The target is a cupin from Streptomyces, a member of a protein family built around a small β-barrel; the sequence shown may be just one domain. The binding site combines loops and strand edges with a helical stretch near the C-terminus.

Target: MAGDGFLVPPGRSRGGERRFLGDPLRMLVEGADTGGAFTAVELVHERGFSTPWHVHRNEDEALYVLDGELVVICGEERWEAGPGGFVHLPRSVPHGLKVVSESARILALCVPSGFEHFARDVADLRIGEETAHQLADIAGKYGVQVLGPLPER

The starting design is a 93-residue minibinder with four helices: DFFFLDREERREQLRELLRELENGDDPSDENFIALLFLFLFYEPDEDDPNFDEDDYRDYSRDAFRGFDFERFRDYYRRHRDYFIDKVRRRLAQ

A model of the two together, with the target as the first chain:
């Protein structure tokens, strides 16, 4: 279901402003735009942000660091990635990242698409005592298995 | 919800949370979700003298896989001083 090409101008997002885990998310292209081939977003996170140790069943992930510094743990590897760094995070390999600079801005690609649905379901969570349980359920729905806290490598 | 706030809105909610914690009150549900967010998505402050590495490791192994809100509330109550420190550090950044 590929459509016409388009430009997303600097600072703009397709479909309006969005958040992921409270941090800015710029939707650049969705599965609906690419016939399911991939999703691309830009994310900004602050110092101390850390994903859990997790694995994707359904998609590969790639990160391109636009600004800032990350530590990425992938399988047995530990990488430090600064601007211009490209990180390949294949499905079925546990991984996670943390932000070690004051902030980081990251282009994230998911192949095939699907991240936008996960991000939407997270954005639609209702405030309440069940919020954390719902996050785990949403991850499972999209083939993301959380394995624990990000390991020290 | 803390998950959807921008940076300045999150800082304001963290200030309110800090006031509640320093008063000795249990946080409101919204502020308690902020504590949960900090626990799940920010690395532990291992250099904090109030950080109990063994209890963190024991608790966190299950918490990231299948969250139980009451078990987190119990964990928070055991580690109030650590969480106060953690919120202060986030506000100082």
């Amino acid at each position: 279901m590929a459509g016409d090409g388009f430009l997303v101008p600097p600072g703009r997002s397709r479909g309006g402003e969005r958040r992921f885990l409270g941090d800015p998310l710029r939707m650049l292209v969705e599965g609906a735009d690419t016939g399911g081939a991939f999703t691309a977003v830009e994310l900004v996170h602050e110092r101390g942000f850390s994903t859990p140790w997790h694995v994707h069943r359904n998609e590969d992930e790639a990160l391109y660091v636009l600004d800032g510094e990350l530590v990425v743990i992938c399988g047995e590897e530990r990488w430090e990635a600064g601007p211009g760094g490209f990180v390949h995070l294949p499905r079925s390999v546990p991984h996670g990242l943390k932000v070690v600079s004051e902030s980081a801005r990251i282009l994230a690609l998911c192949v095939p698409s699907g991240f936008e649905h996960f991000a939407r379901d997270v954005a639609d969570l209702r405030i309440g005592e069940e919020t954390a349980h719902q996050l785990a359920d949403i991850a499972g729905k999209y083939g993301v298995q959380v394995l624990g806290p990000l390991p020290e490598r | 919800d803390f998950f959807f706030l921008d940076r300045e809105e999150r800082r304001e909610q963290l200030r309110e949370l800090l006031r509640e914690l320093e008063n000795g009150d249990d946080p409101s549900d919204e502020n308690f979700i902020a504590l949960l967010f900090l626990f799940l998505f920010y690395e532990p402050d291992e250099d904090d003298p109030n950080f109990d590495e063994d209890d963190y490791r024991d608790y966190s192994r299950d918490a990231f896989r299948g969250f139980d809100f009451e078990r987190f509330r119990d964990y928070y109550r055991r580690h109030r001083d650590y969480f106060i420190d953690k919120v202060r550090r986030r506000l100082a950044q």

Nothing here is measured in a laboratory: every structure and outcome is a computational prediction. Each variant is made from, and compared with, the best design so far, called the reference.

## Variant 1

Should R10A+Y42R+E43D+F69R be made, recognition of the target is predicted to deteriorate sharply. In the reference, the binder's Arg10 (helix 1) and Glu43 (loop) form salt bridges with target Asp23 and Lys98, respectively. Binder Tyr42 lies against target Gly48 and Phe49, and binder Phe69 (helix 4) against target Glu129. The edits remove a charge, shorten another side chain and replace two rings with arginines. No reliable pose emerges, and the loss cannot be assigned to one edit.

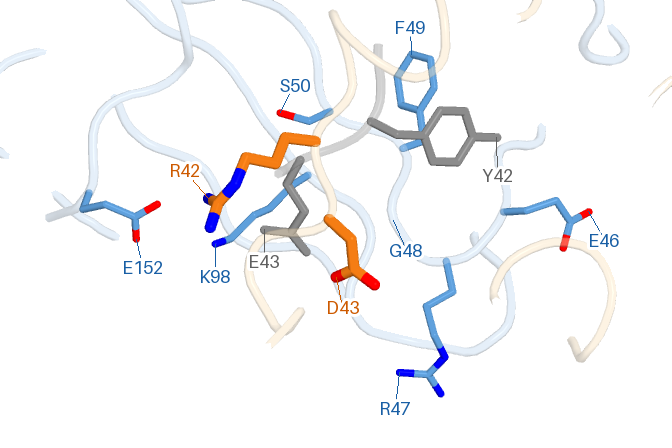
Y42R+E43D overlaid on the reference pose, with old side chains gray, new ones orange and target residues, including Gly48, Phe49 and Lys98, blue. Here and below, any dashes link polar atoms that lie close in one sampled model; the text follows the consensus of the predictions, so the two can differ.

## Variant 2

Carrying D1A+F41L, the modeled complex appears far less stable than the reference. Binder Asp1, at the N-terminus, only grazes the target, whereas Phe41 in helix 2 packs against target Leu21 and Phe49 and shares a backbone hydrogen bond with target Ser50. Leucine may fill this hydrophobic patch less well, but the variant cannot be placed with confidence and neither edit is isolated.

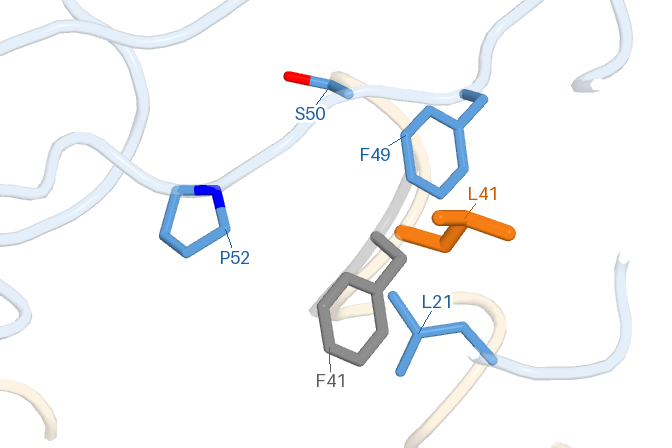
F41L overlaid on the reference pose, near target Leu21, Phe49 and Ser50.

## Variant 3

Modeling suggests that, upon D1S+R90D, the binder loses much of its affinity. Besides changing the lightly engaged N-terminus, the pair removes binder Arg90 (helix 4), which hydrogen-bonds to the backbone of target Arg47. Aspartate is short, oppositely charged and unable to donate that bond. This may contribute, though there is no dependable pose to inspect.

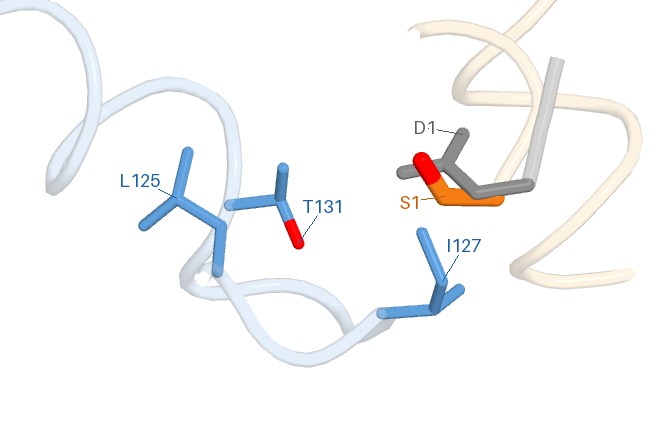
D1S near target Leu125, Ile127 and Thr131.

## Variant 4

The F4Y+E46H variant's predicted engagement with the target likely intensifies. In the binder's N-terminal loop, Phe4 packs against target Val122, Ala123 and Leu125; tyrosine keeps a ring there and adds hydrogen bonds to the Val122 and Leu125 backbone. Binder Glu46, also in a loop, sits near the like charge of target Glu152, and histidine replaces that apparent repulsion with a hydrogen bond. Either edit could help, and both enter the reference.

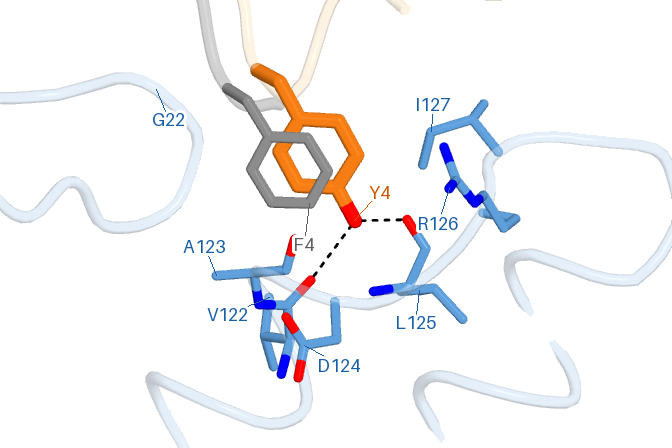
F4Y beside target Val122, Ala123, Leu125 and Ile127.

## Variant 5

Should Y4F+R10K+F64W+D85N be made, recognition is expected to improve. The pose shifts, and the restored binder Phe4 meets target Ala119 and Ala123, so the tyrosine hydroxyl seems dispensable here. Binder Lys10 keeps arginine's hydrogen bond to the target Leu21 backbone but loses the salt bridge to target Asp23.

In helix 3, binder Phe64 touches target Pro52, Gly148 and Pro149. The broader tryptophan spans target Val146 to Pro149, with a backbone hydrogen bond to Leu147. Binder position 85 (helix 4) makes no lasting contact either way. Credit cannot be divided, and all four edits carry forward.

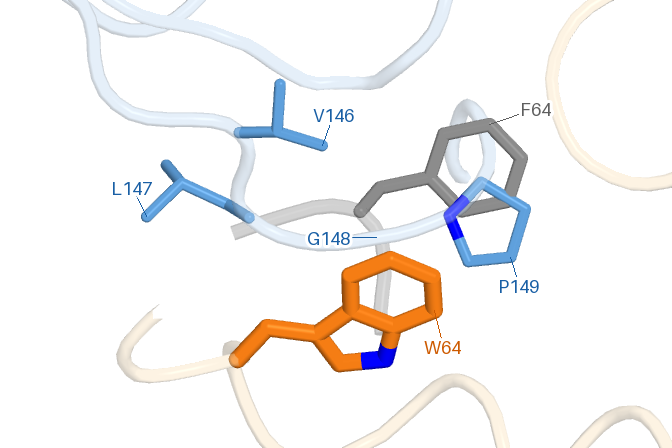
F64W along target Val146 to Pro149, with the old binder overlaid on the new pose.

## Variant 6

Carrying F4L+F39Y, the predicted complex appears much less stable. Binder Leu4 only brushes target Arg19 and Ala123, where phenylalanine packs against the target helix. In helix 2, binder Phe39 rests on target Pro149, but tyrosine loses that contact. The pose moves, plausibly because these nonpolar contacts weaken.

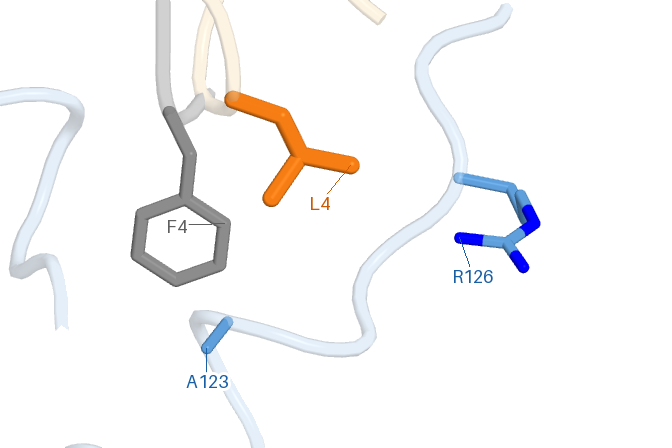
F4L near target Ala123 and Arg126, with the old binder overlaid on the new pose.

## Variant 7

Modeling suggests that Y42S+D62I+F67I+F69S costs the binder a great deal of affinity. Three binder rings disappear: Tyr42 from target Phe49, loop residue Phe67 from target Leu135 and Val146, and Phe69 from target Thr131, Ala132 and Leu135. Binder Asp62 (helix 3) has little contact to lose. Reduced hydrophobic burial is a reasonable inference, although no trustworthy pose results.

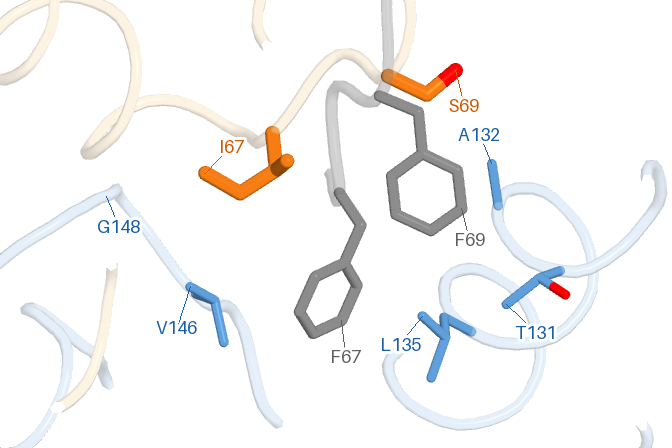
F67I+F69S overlaid on the reference pose, near target Thr131, Ala132, Leu135 and Val146.

## Variant 8

The D6Q+Y42D variant's modeled engagement likely fades markedly. In the N-terminal loop, binder Gln6 gains a hydrogen bond to target Arg19, which aspartate scarcely reaches. Binder Asp42, however, only skims target Phe49, where tyrosine packs. A small charged group probably suits this aromatic neighbor poorly, and the new bond does not rescue the pair.

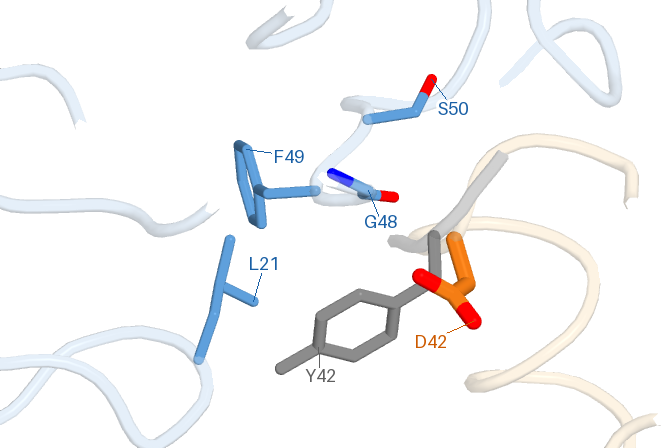
Y42D beside target Gly48, Phe49 and Ser50.

## Variant 9

Should Y56R+F69S be made, predicted recognition deteriorates severely. Binder Tyr56 (helix 3) lies on target Pro149, and binder Phe69 covers the target helix around Ala132. Neither flexible arginine nor small serine offers a comparable flat face. The model finds no convincing pose, leaving each edit's share unknown.

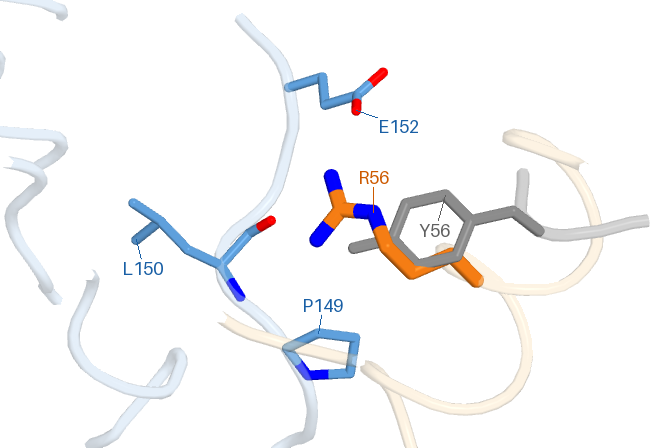
Y56R overlaid on the reference pose, near target Pro149, Leu150 and Glu152.

## Variant 10

Carrying Y56F+W64F, the computed complex appears far less stable. Binder Phe56 still packs on target Pro149. Binder Phe64 stays by target Val146, Gly148 and Pro149 and reaches Pro52, but the backbone hydrogen bond to target Leu147 goes and the pose shifts. This is consistent with a preference for tryptophan, though the lost hydroxyl at binder position 56 may also matter.

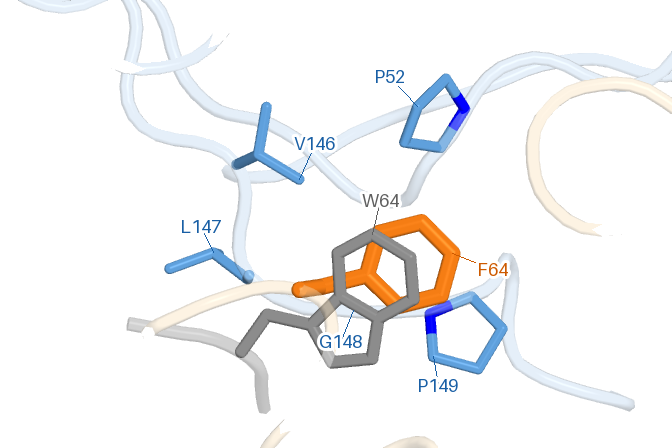
W64F near target Pro52 and Val146 to Pro149.

## Variant 11

Modeling suggests that, upon F3L+D6Y, the binder loses affinity heavily. Binder Phe3 packs against target Phe20 and Val122, with a backbone hydrogen bond to Leu21; leucine instead meets target Pro24. Binder Tyr6 gains packing on target Arg19 and Gly22 to Pro24, plus hydrogen bonds to the backbone there. Yet the pose shifts, and binder Phe4 and Lys10 lose contacts. The new interactions seem to come at the expense of existing anchors.

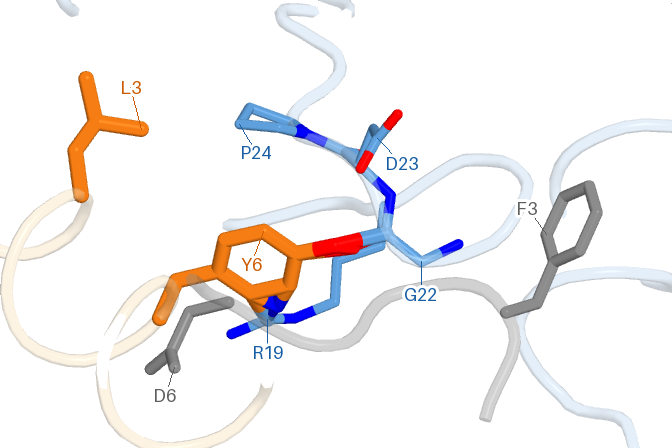
F3L+D6Y near target Arg19 and Gly22 to Pro24, with the old binder overlaid on the new pose.

## Variant 12

The D1S variant's predicted engagement likely fades. Binder Asp1 grazes target Ala123, and serine similarly grazes target Leu125. Nearby, binder Phe2 and Phe3 lose packing on target Leu21 and Phe20, while other contacts form. The contacts do not clearly explain the decline, but this isolated edit shows that a lightly touching residue can matter.

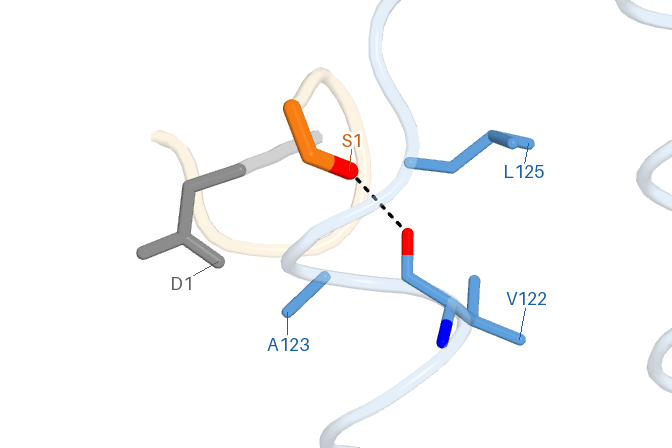
D1S near target Val122, Ala123 and Leu125.

## Variant 13

Should D62E+A63V be made, recognition is predicted to improve. In helix 3, binder Asp62 brushes target Leu147 and binder Ala63 packs against it, yet neither replacement holds a target contact. The pose shifts, bringing binder Asp1 and Phe3 onto target Ile127. The benefit is therefore probably indirect, and both edits join the reference.

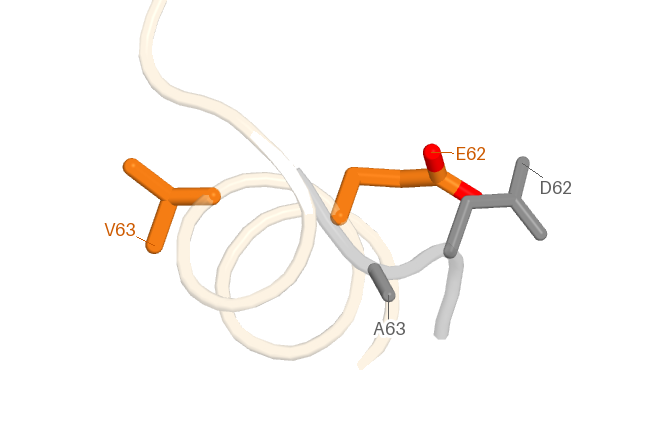
D62E+A63V with the old binder overlaid on the new pose and no target residue close enough to draw.

## Variant 14

Carrying F3Y+E43D, the modeled complex appears much less stable. Binder Phe3 now packs on target Ile127, a nonpolar setting that may disfavor a hydroxyl. Binder Glu43 pairs with target Lys98 and makes a backbone hydrogen bond to target Gly48; the shorter aspartate may struggle to do both. Without a credible pose, both explanations remain tentative.

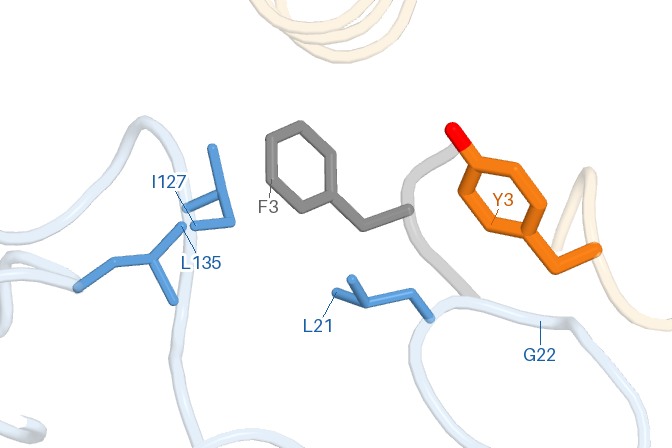
F3Y overlaid on the reference pose, near target Leu21, Gly22, Ile127 and Leu135.

## Variant 15

Modeling suggests that, upon R57Y, the binder gains affinity. Binder Arg57 (helix 3) has no persistent target contact, whereas tyrosine packs on target Pro149, taking over from binder Tyr56. Binder Arg61 also reaches that proline, and binder Leu40 meets target Ala132. Aromatic faces stack well on proline rings, which plausibly explains the gain. This single edit is kept.

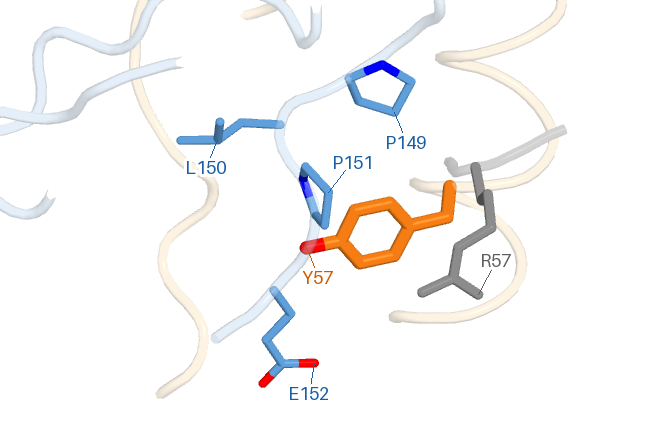
R57Y beside target Pro149 to Glu152.

## Variant 16

The F37S+R65E variant's computed engagement likely fades steeply. Binder Phe37 (helix 2) covers target Leu21, and serine loses that contact. Binder Arg65 (helix 3) just reaches target His133, while glutamate makes no stable contact. Binder Phe4, Arg7 and Lys10 also lose interactions. Uncovering Leu21 is a plausible cause, though the charge reversal may contribute.

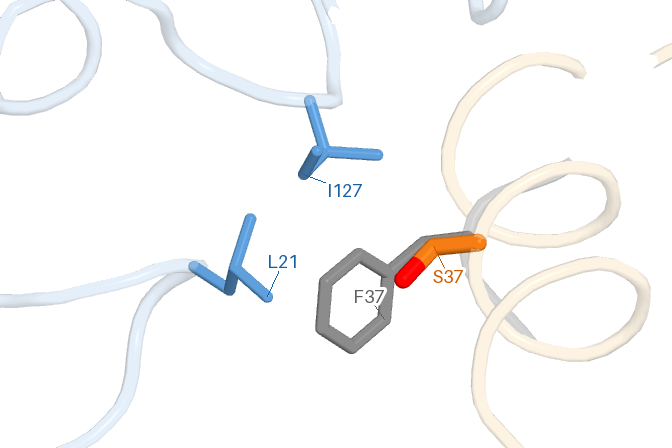
F37S near target Leu21 and Ile127.

## What the target asks of a binder

The best design is variant 15, which carries R10K+E46H+R57Y+D62E+A63V+F64W+D85N and is predicted to bind far better than the start, with a confidently modeled interface.

Final sequence: DFFFLDREEKREQLRELLRELENGDDPSDENFIALLFLFLFYEPDHDDPNFDEDDYYDYSREVWRGFDFERFRDYYRRHRDYFINKVRRRLAQ

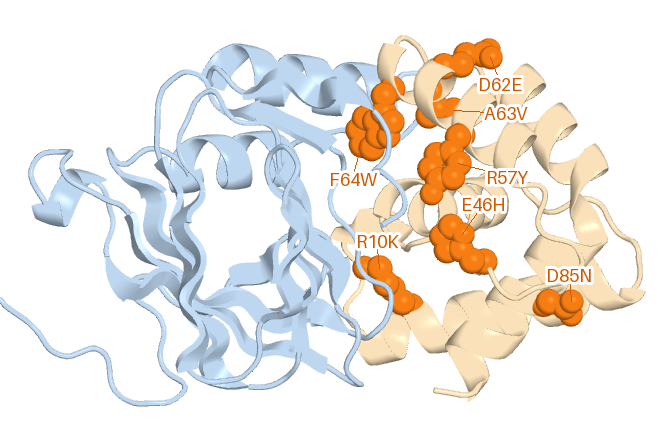
The final complex, with the target pale blue, the binder pale orange and side chains that differ from the start as orange spheres.

The predictions favor broad aromatic coverage. Binder Phe3 and Phe4 cover the target's Val122 to Ile127 region; binder Phe37, Phe41 and Tyr42 cover target Leu21 and Phe49; and binder Phe67 and Phe69 lie by target Glu129 and Ala132. Along target Val146 to Pro149, the favored binder residues are Trp64 and Tyr57.

Polar contacts complete the modeled interface: binder Glu43 reaches target Lys98, binder Arg7 and Arg90 pair with target Glu46, and binder Lys10 donates a hydrogen bond to the target Leu21 backbone. The favored designs also keep binder Asp1 and place histidine rather than glutamate at binder position 46, beside target Glu152.

The predictions argue against shrinking or charging the interface rings, shortening binder Glu43, and buying new contacts by displacing established ones. Only D1S and R57Y are tested alone, so the other preferences are inferences from combined edits.